Shaping a nanobody to the aromatic and polar surface of a thioredoxin

A protein surface that mixes aromatic rings with small polar groups poses a double problem: a binder must shield the rings from water while replacing the hydrogen bonds of any polar group it buries. The site studied here, on thioredoxin from Candidatus Berkelbacteria, was of this kind, with tryptophans, a proline and a methionine set among serines, an asparagine and loop backbone. Substitutions in a nanobody were tried in turn, each candidate being built on the best design so far, called the parent. All structures and binding outcomes described here were predicted by computation, and none was measured.

The target sequence was: MPGKVEELKEKEFNDKTKKGIVLLDFWAKWCHTCKTVEPHLDEIANKYHGKMKFYKVNVNENPWLSSRFGVMSLPNILILKNGKVIEQIIGLVSKKAIEDKIKKVLL

The starting nanobody was: EVQLQESGGGLVQAGGSLRLSCAASGSIRKIYQAGWYRQAPGKQREVVAVINDSGKTYYVDSVKGRFTISRDNAKNTVYLQMNSLKPEDTAVYYCNVMLYSDDFRAEWGKGTLVTVSS

In silico complex, binder last:
Amino acid sequence: MPGKVEELKEKEFNDKTKKGIVLLDFWAKWCHTCKTVEPHLDEIANKYHGKMKFYKVNVNENPWLSSRFGVMSLPNILILKNGKVIEQIIGLVSKKAIEDKIKKVLL
Amino acid sequence: EVQLQESGGGLVQAGGSLRLSCAASGSIRKIYQAGWYRQAPGKQREVVAVINDSGKTYYVDSVKGRFTISRDNAKNTVYLQMNSLKPEDTAVYYCNVMLYSDDFRAEWGKGTLVTVSS
């Protein structure tokens, strides 16, 4: 089945992100460029299905999570390895830029 | 550009109170959400309190019932009322904000030191 970027809420965060490689996409409805990035992440999530997990976090509904990671602007993409942030991508970026970071992490 | 200035810190006895202020100045970008953070010596910066645009608030467990975050949108100012202070609240306190902007962000300020003596 195709991979997807699943919505993640505060209560399930630790259980879903403490192991393996996880990408977190922080977004909000008012964020115009987040909508440009979302299709890139949908395609990437499908391509890397089974190798890592992909979640999105609505900052209005989960201000604690975004603040915990010091997320001060959107779009904001974090890559975690075993619960620790190892990469961050801020702002409007190309699909290739995101994928290059993922390839680096999966090496 | 948005600039942040924290104030209101100082030395206080355990059980005392302090009110921190964070003034945001510069661009007329509206604040989407604001937070107070603290960093004790030798520890990582941790989030203490958050308030979003709708007024919904969140607190770390260790300060619930003692600290209150609030904001004055007309003044672009964020407050942290700290009551029943404990020595473990000793830290440099920082504010930060997320703006309604894809392009603009506030940088961390210098912070304000809060020292709670036993």

Residues are numbered sequentially along each chain, not by an antibody scheme. At the outset, the nanobody's CDR1 lay against target Trp30, Val59 and Asn60 and reached the helix carrying Pro63 and Trp64, which CDR2 and nearby framework residues covered. CDR3 met the target around Trp30 to Thr33 and Val71 to Leu74.

The first candidate combined D53S and Y58M in CDR2. Asp53 had no stable contact, while Tyr58 rested on target Pro63 and Trp64. Predicted binding was stronger, and this design became the parent. Met58 covered the same two residues and Ser53 found no steady partner, so the contacts did not reveal which substitution mattered.

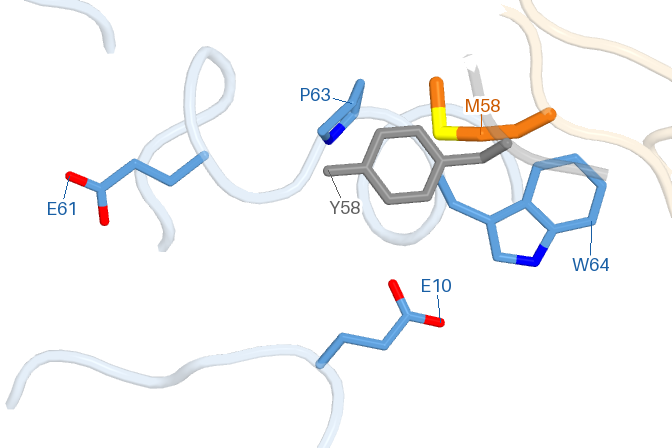
Y58M is shown near target Pro63 and Trp64, with the old side chain in gray, the new one in orange and target residues in blue. The close-ups each come from a single predicted structure, whose polar contacts are dashed; the description keeps to bonds found in a majority of the models.

Y32N in CDR1 and Y100G in CDR3 removed two rings that both lay against target Trp30 in the parent. The modelled interaction was essentially unchanged, and the parent was kept. Asn32 still met Trp30, whereas Gly100 only grazed it, suggesting that neither tyrosine was indispensable.

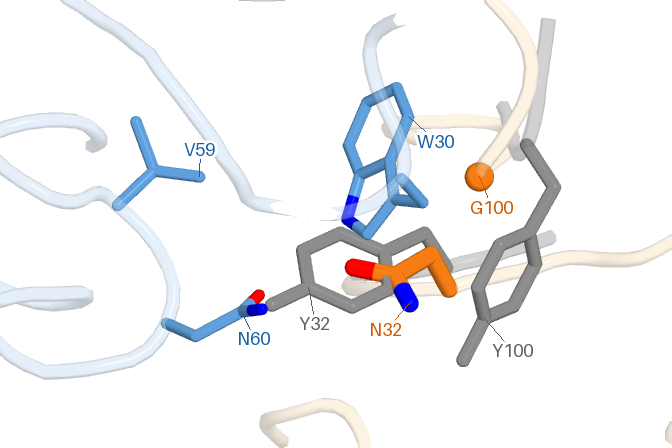
Y32N and Y100G are shown with target Trp30, Val59 and Asn60.

The substitution L99Y altered a CDR3 leucine that only brushed target Trp30 and Met72. Predicted affinity fell sharply. No reliable binding arrangement emerged, which left the cause uncertain, although the polar hydroxyl may have been poorly accommodated where leucine had offered only hydrocarbon.

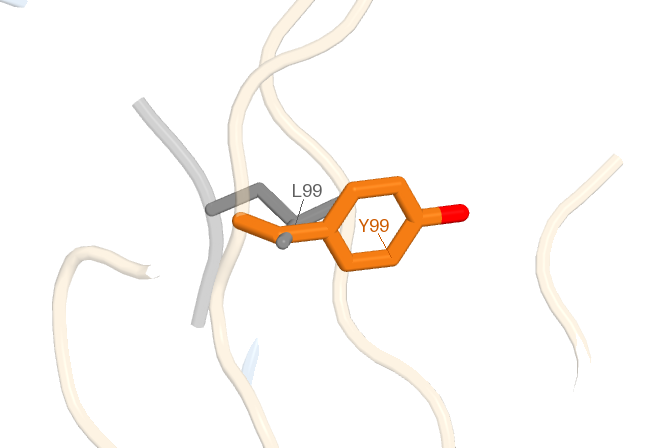
L99Y is laid onto the parent's pose, with no target residue near enough to draw.

In CDR2, Y59M replaced a tyrosine at the fringe of target Trp64. Predicted binding stayed about level, and the substitution was not retained. Met59 was just as peripheral. Binder Tyr32 lost its contact with target Trp30, and binder Met58 its contact with target Pro63, at no evident cost.

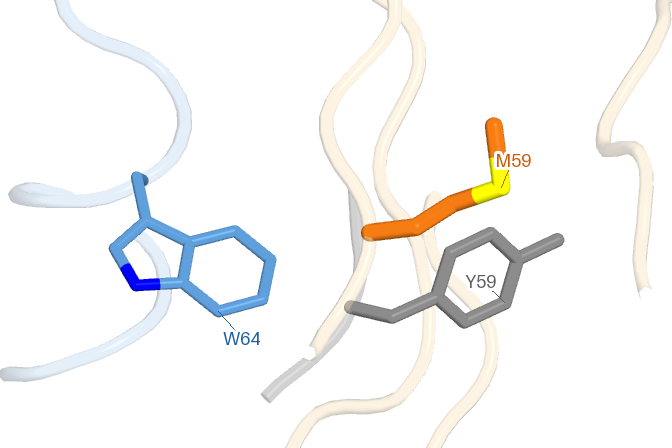
Y59M is shown beside target Trp64.

The next candidate paired N96I with Y100F in CDR3, where Asn96 had touched target Met72 and Tyr100 target Trp30. The modelled interface deteriorated severely, and the nanobody could no longer be placed with confidence. A branched, nonpolar isoleucine may have disturbed the base of the loop, but the two substitutions were not tested separately.

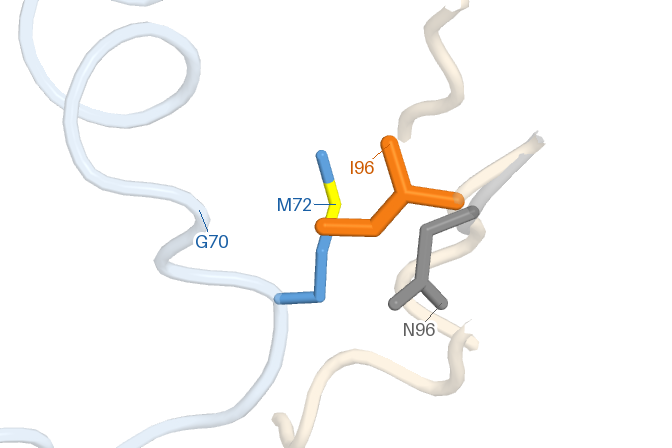
N96I is laid onto the parent's pose near target Gly70 and Met72.

M58Y restored the original tyrosine in place of the methionine lying on target Pro63 and Trp64. Predicted affinity hardly moved, so Met58 stayed. Tyr58 covered the same pair, while binder Tyr32 lost contact with target Trp30. Either side chain seemed adequate on this nonpolar patch, which pointed to D53S as the likelier source of the earlier gain.

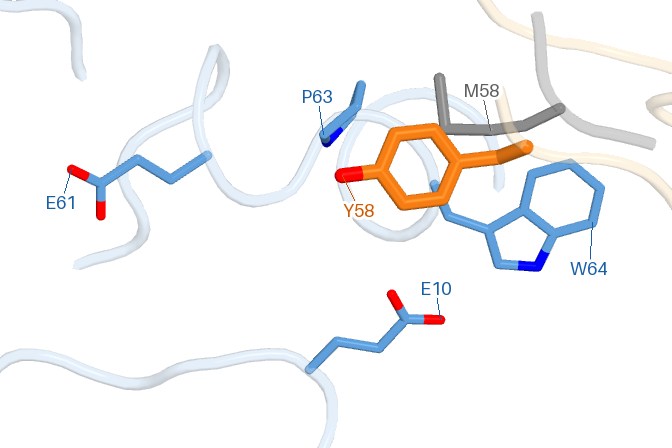
M58Y is shown with target Glu10, Glu61, Pro63 and Trp64.

N52F in CDR2 and Y100W in CDR3 enlarged residues that contacted target Pro63 and Trp30, respectively. The modelled interaction got weaker. Both new rings kept those partners, but binder Met58 parted from target Pro63 and binder Val60 from target Trp64. The added bulk may have shifted the nanobody on the helix, though neither substitution could be singled out.

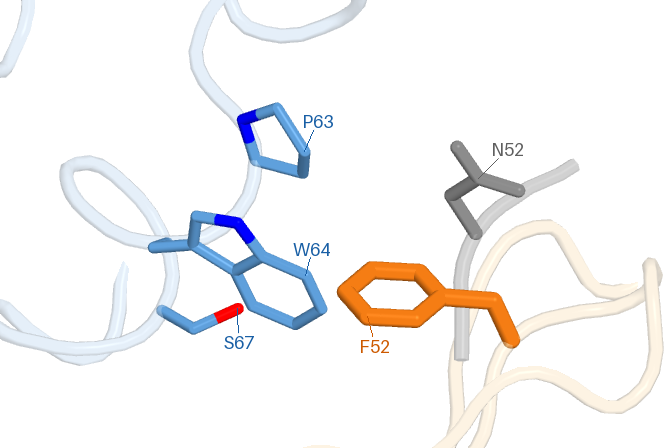
N52F is shown near target Pro63, Trp64 and Ser67.

M98Q changed a CDR3 methionine that sat among target Trp30, Val59, Val71, Met72 and Leu74. Predicted binding was far weaker, with no dependable model of the complex. Glutamine is close to methionine in length, so the probable difficulty was polarity: an amide in this hydrophobic cluster would shed water with little compensation.

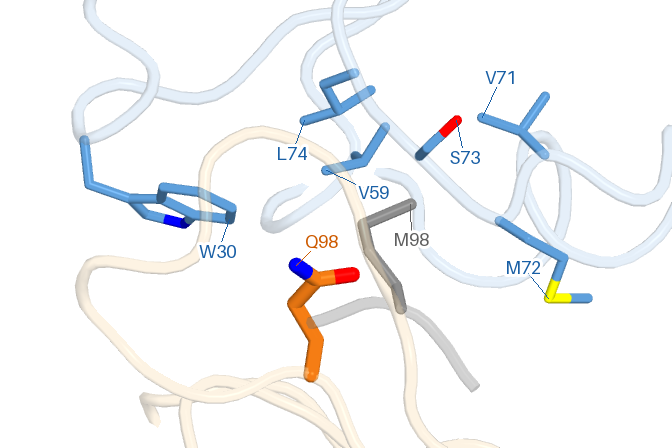
M98Q is shown among target Trp30, Val59, Val71, Met72 and Leu74.

Further along CDR3, D102I removed an aspartate that touched target Thr33 and hydrogen-bonded to its side chain and backbone. The substitution was expected neither to help nor to hurt, and it was set aside. Ile102 leaned on Thr33 without those bonds, which may have been worth little more than the bonds both partners could make with water.

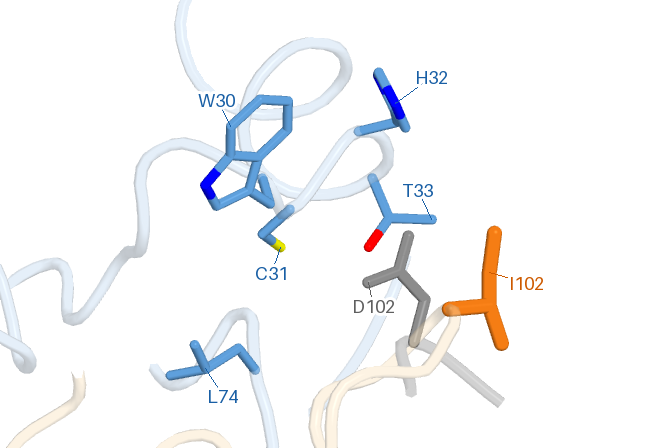
D102I is shown with target Cys31, His32 and Thr33.

V50H put a histidine in place of the CDR2 valine resting on target Trp64. A large fall in predicted affinity followed, and no well-defined complex was obtained. The larger, polar imidazole probably fitted poorly where a compact hydrocarbon had met the indole ring.

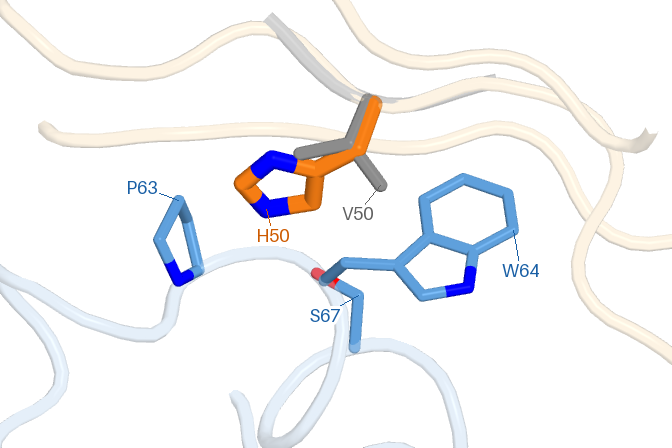
V50H is laid onto the parent's pose beside target Pro63, Trp64 and Ser67.

Y32W enlarged the CDR1 ring that lay against target Trp30. The modelled interface deteriorated. Trp32 contacted target Val59 and Asn60 but left Trp30, as though the indole were too large to settle against all three.

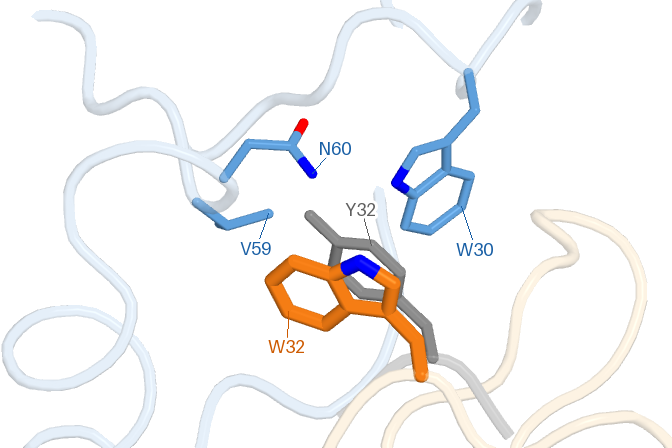
Y32W is shown with target Trp30, Val59 and Asn60.

Y32F removed only the hydroxyl from the same tyrosine beside target Trp30. Predicted affinity rose, and the candidate became the parent. Phe32 kept that contact and also reached target Val59 and Asn60. A ring without the hydroxyl could apparently sit more snugly among these residues.

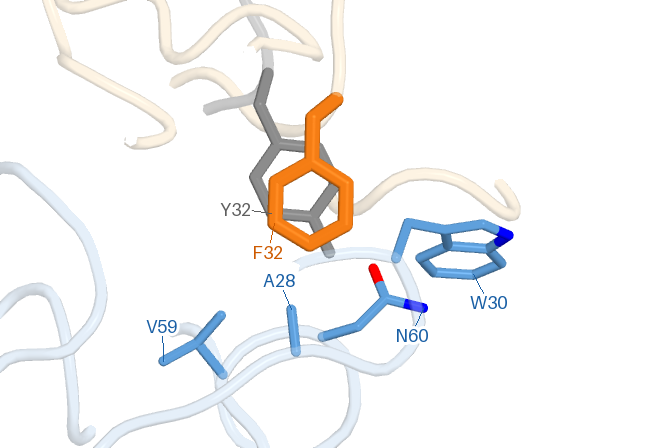
Y32F is shown with target Ala28, Trp30, Val59 and Asn60.

N52F was then combined with Y59L in CDR2. In the new parent, Asn52 touched target Asn60 and Pro63 and hydrogen-bonded to the Asn60 backbone, while binder Tyr59 skimmed target Trp64. The modelled interaction got much weaker. Phe52 retained only Pro63, Leu59 remained marginal, and binder Val60 lost its hold on Trp64. Phenylalanine's inability to replace the amide's hydrogen bond was a plausible cause.

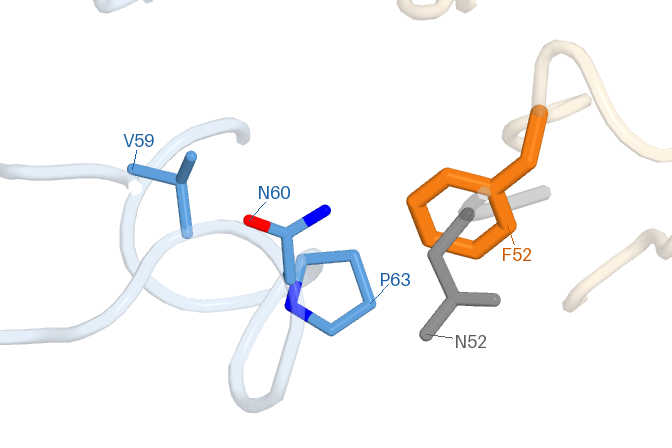
N52F is shown near target Val59, Asn60 and Pro63.

Y59L was also tried alone, again replacing the tyrosine at the edge of target Trp64. Predicted binding was much the same, and the parent stood. Leu59 made equally scant contact. Its neutrality implicated N52F in the preceding loss.

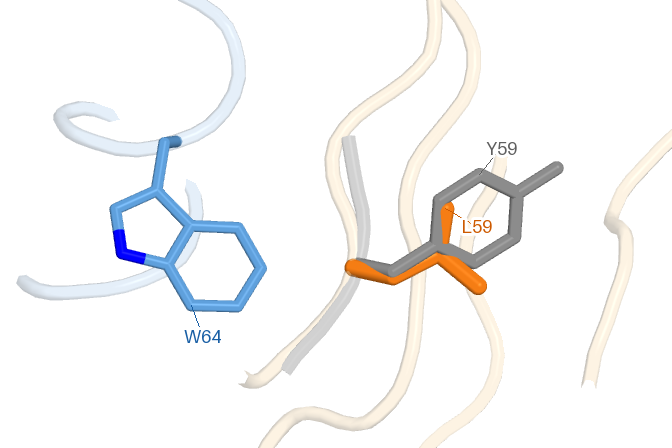
Y59L is shown beside target Trp64.

L99F introduced a ring in CDR3 where the leucine now had no persistent target contact. The modelled interface improved, and Phe99 was carried forward. It had no steady contact either, so any benefit was presumably indirect, perhaps through the shape of the loop. The contrast with L99Y suggested that the hydroxyl had been the obstacle, although the two were tried on different parents.

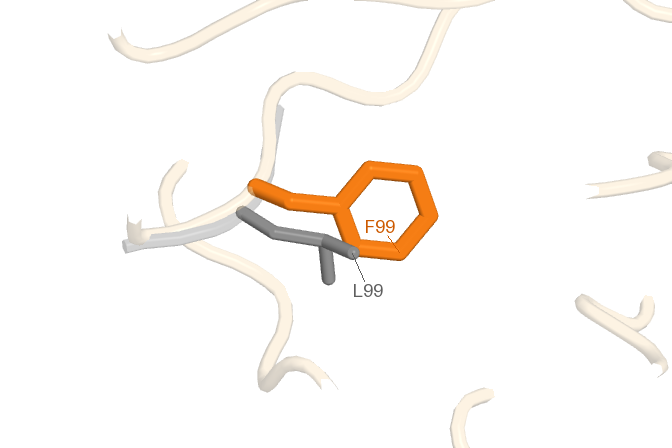
L99F is shown with no target residue close enough to draw.

F32Y and Q33L changed adjacent CDR1 positions. Phe32 by then contacted target Ala28, Trp30, Val59 and Asn60, whereas Gln33 only grazed Val59, Asn60, Pro63 and Ser66. The pair was expected to help, and both entered the parent. Tyr32 kept Ala28 and Asn60, and Leu33 settled against Val59 and Asn60. Elsewhere, binder Phe104 gained target Ala28, binder Met98 exchanged target Val71 and Met72 for Leu74, and binder Asn52 left target Pro63. Leucine may have taken over the nonpolar contact with Val59, but the gain could be assigned only to the pair.

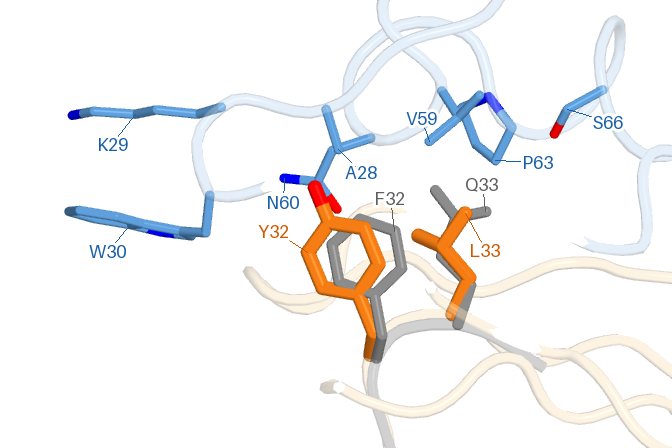
F32Y and Q33L are shown with target Ala28, Trp30, Val59, Asn60 and Pro63.

Another candidate joined N52S in CDR2 to R105F in CDR3. Asn52 still lay against target Asn60 and bonded to its backbone, while Arg105 scarcely reached target Met72 and Ser73. Predicted affinity fell steeply. Ser52 lost the bond and most of the contact, and Phe105 stayed peripheral. A new contact from binder Met98 to target Val71 and a backbone hydrogen bond from binder Asp102 to target Thr33 evidently did not compensate.

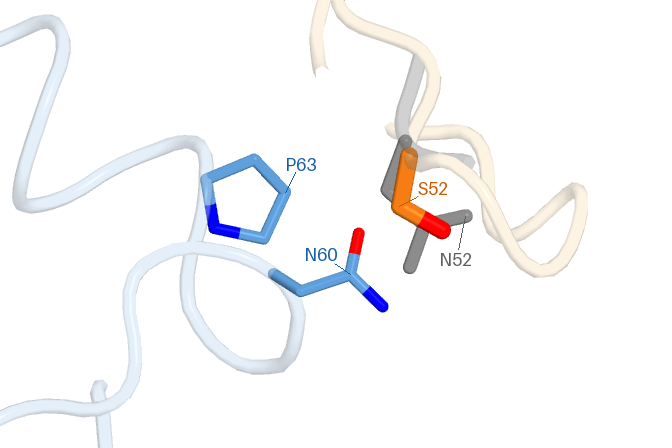
N52S is shown near target Asn60 and Pro63.

N52S alone shortened the same asparagine bonded to target Asn60, leaving binder Arg105 intact. Predicted binding was weaker, though less drastically. Ser52 touched Asn60 but made no hydrogen bond to its backbone, probably because it was too short. The milder loss implied that R105F had added to the damage, for reasons its sparse contacts did not explain.

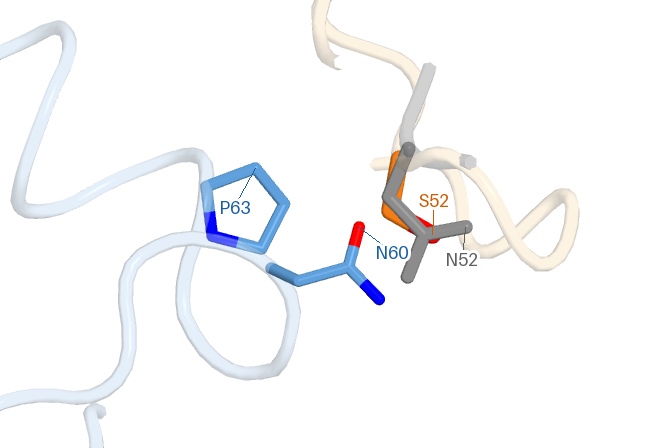
The single substitution N52S is shown with target Asn60 and Pro63.

Y59F took the hydroxyl from the CDR2 tyrosine bordering target Trp64. The modelled interaction held steady, and the parent was retained. Phe59 barely reached the tryptophan, like methionine and leucine before it, consistent with a position that contributed little to the interface.

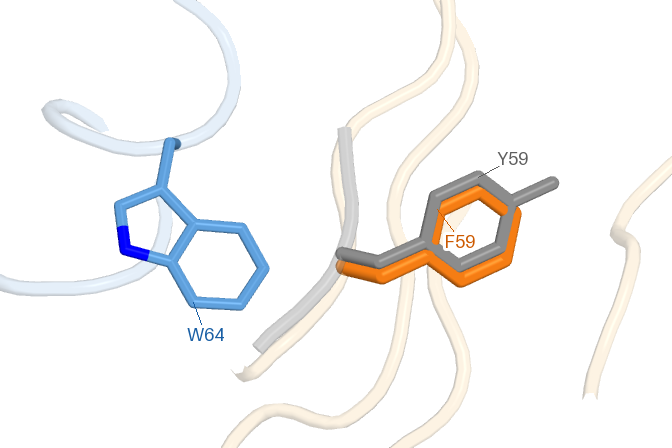
Y59F is shown beside target Trp64.

The best design overall was therefore the one produced by F32Y and Q33L. With position 32 back to tyrosine, it differed from the start by Q33L, D53S, Y58M and L99F. Its predicted binding was far stronger than that of the starting nanobody, and its interface was modelled with confidence.

Its sequence was: EVQLQESGGGLVQAGGSLRLSCAASGSIRKIYLAGWYRQAPGKQREVVAVINSSGKTMYVDSVKGRFTISRDNAKNTVYLQMNSLKPEDTAVYYCNVMFYSDDFRAEWGKGTLVTVSS

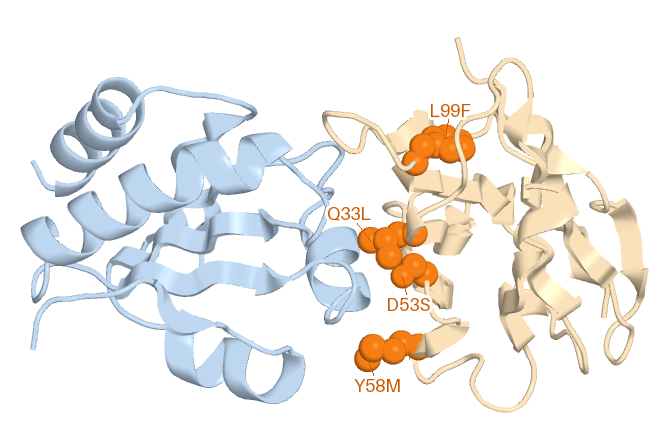
The whole final complex is shown with the target in pale blue, the nanobody in pale orange and the side chains that differ from the start as orange spheres.

Taken together, the predictions favored nonpolar cover for the target's hydrophobic patches and well-fitted polar partners for its Asn60. In the best design, binder Val47, Val50, Met58 and Val60 surrounded target Trp64, and binder Tyr37 hydrogen-bonded to target Ser67. Target Asn60 was flanked by binder Tyr32 and Leu33 and hydrogen-bonded to binder Asn52 and Ser53. Binder Phe104 covered target Ala28, Trp30, Cys31 and Leu74, and binder Met98 and Trp108 met target Leu74 and Met72, respectively. The backbones of binder Asp103 and Ala106 paired with that same target loop, although these positions, like Phe104, were never varied.

Within the nanobody, the predictions favored a compact hydrophobic residue at 50, asparagine at 52, serine at 53, methionine at 98 and phenylalanine at 99. Position 32 did best as phenylalanine beside Gln33 or, better still, as tyrosine paired with Leu33. Methionine and tyrosine served about equally at 58, and positions 59 and 102 tolerated the replacements tried. The substitutions expected to hurt were polar residues at 50 or 98, tryptophan at 32, tyrosine at 99, N96I together with Y100F, probably phenylalanine at 105, and replacements of Asn52 that gave up its hydrogen bond to the target backbone.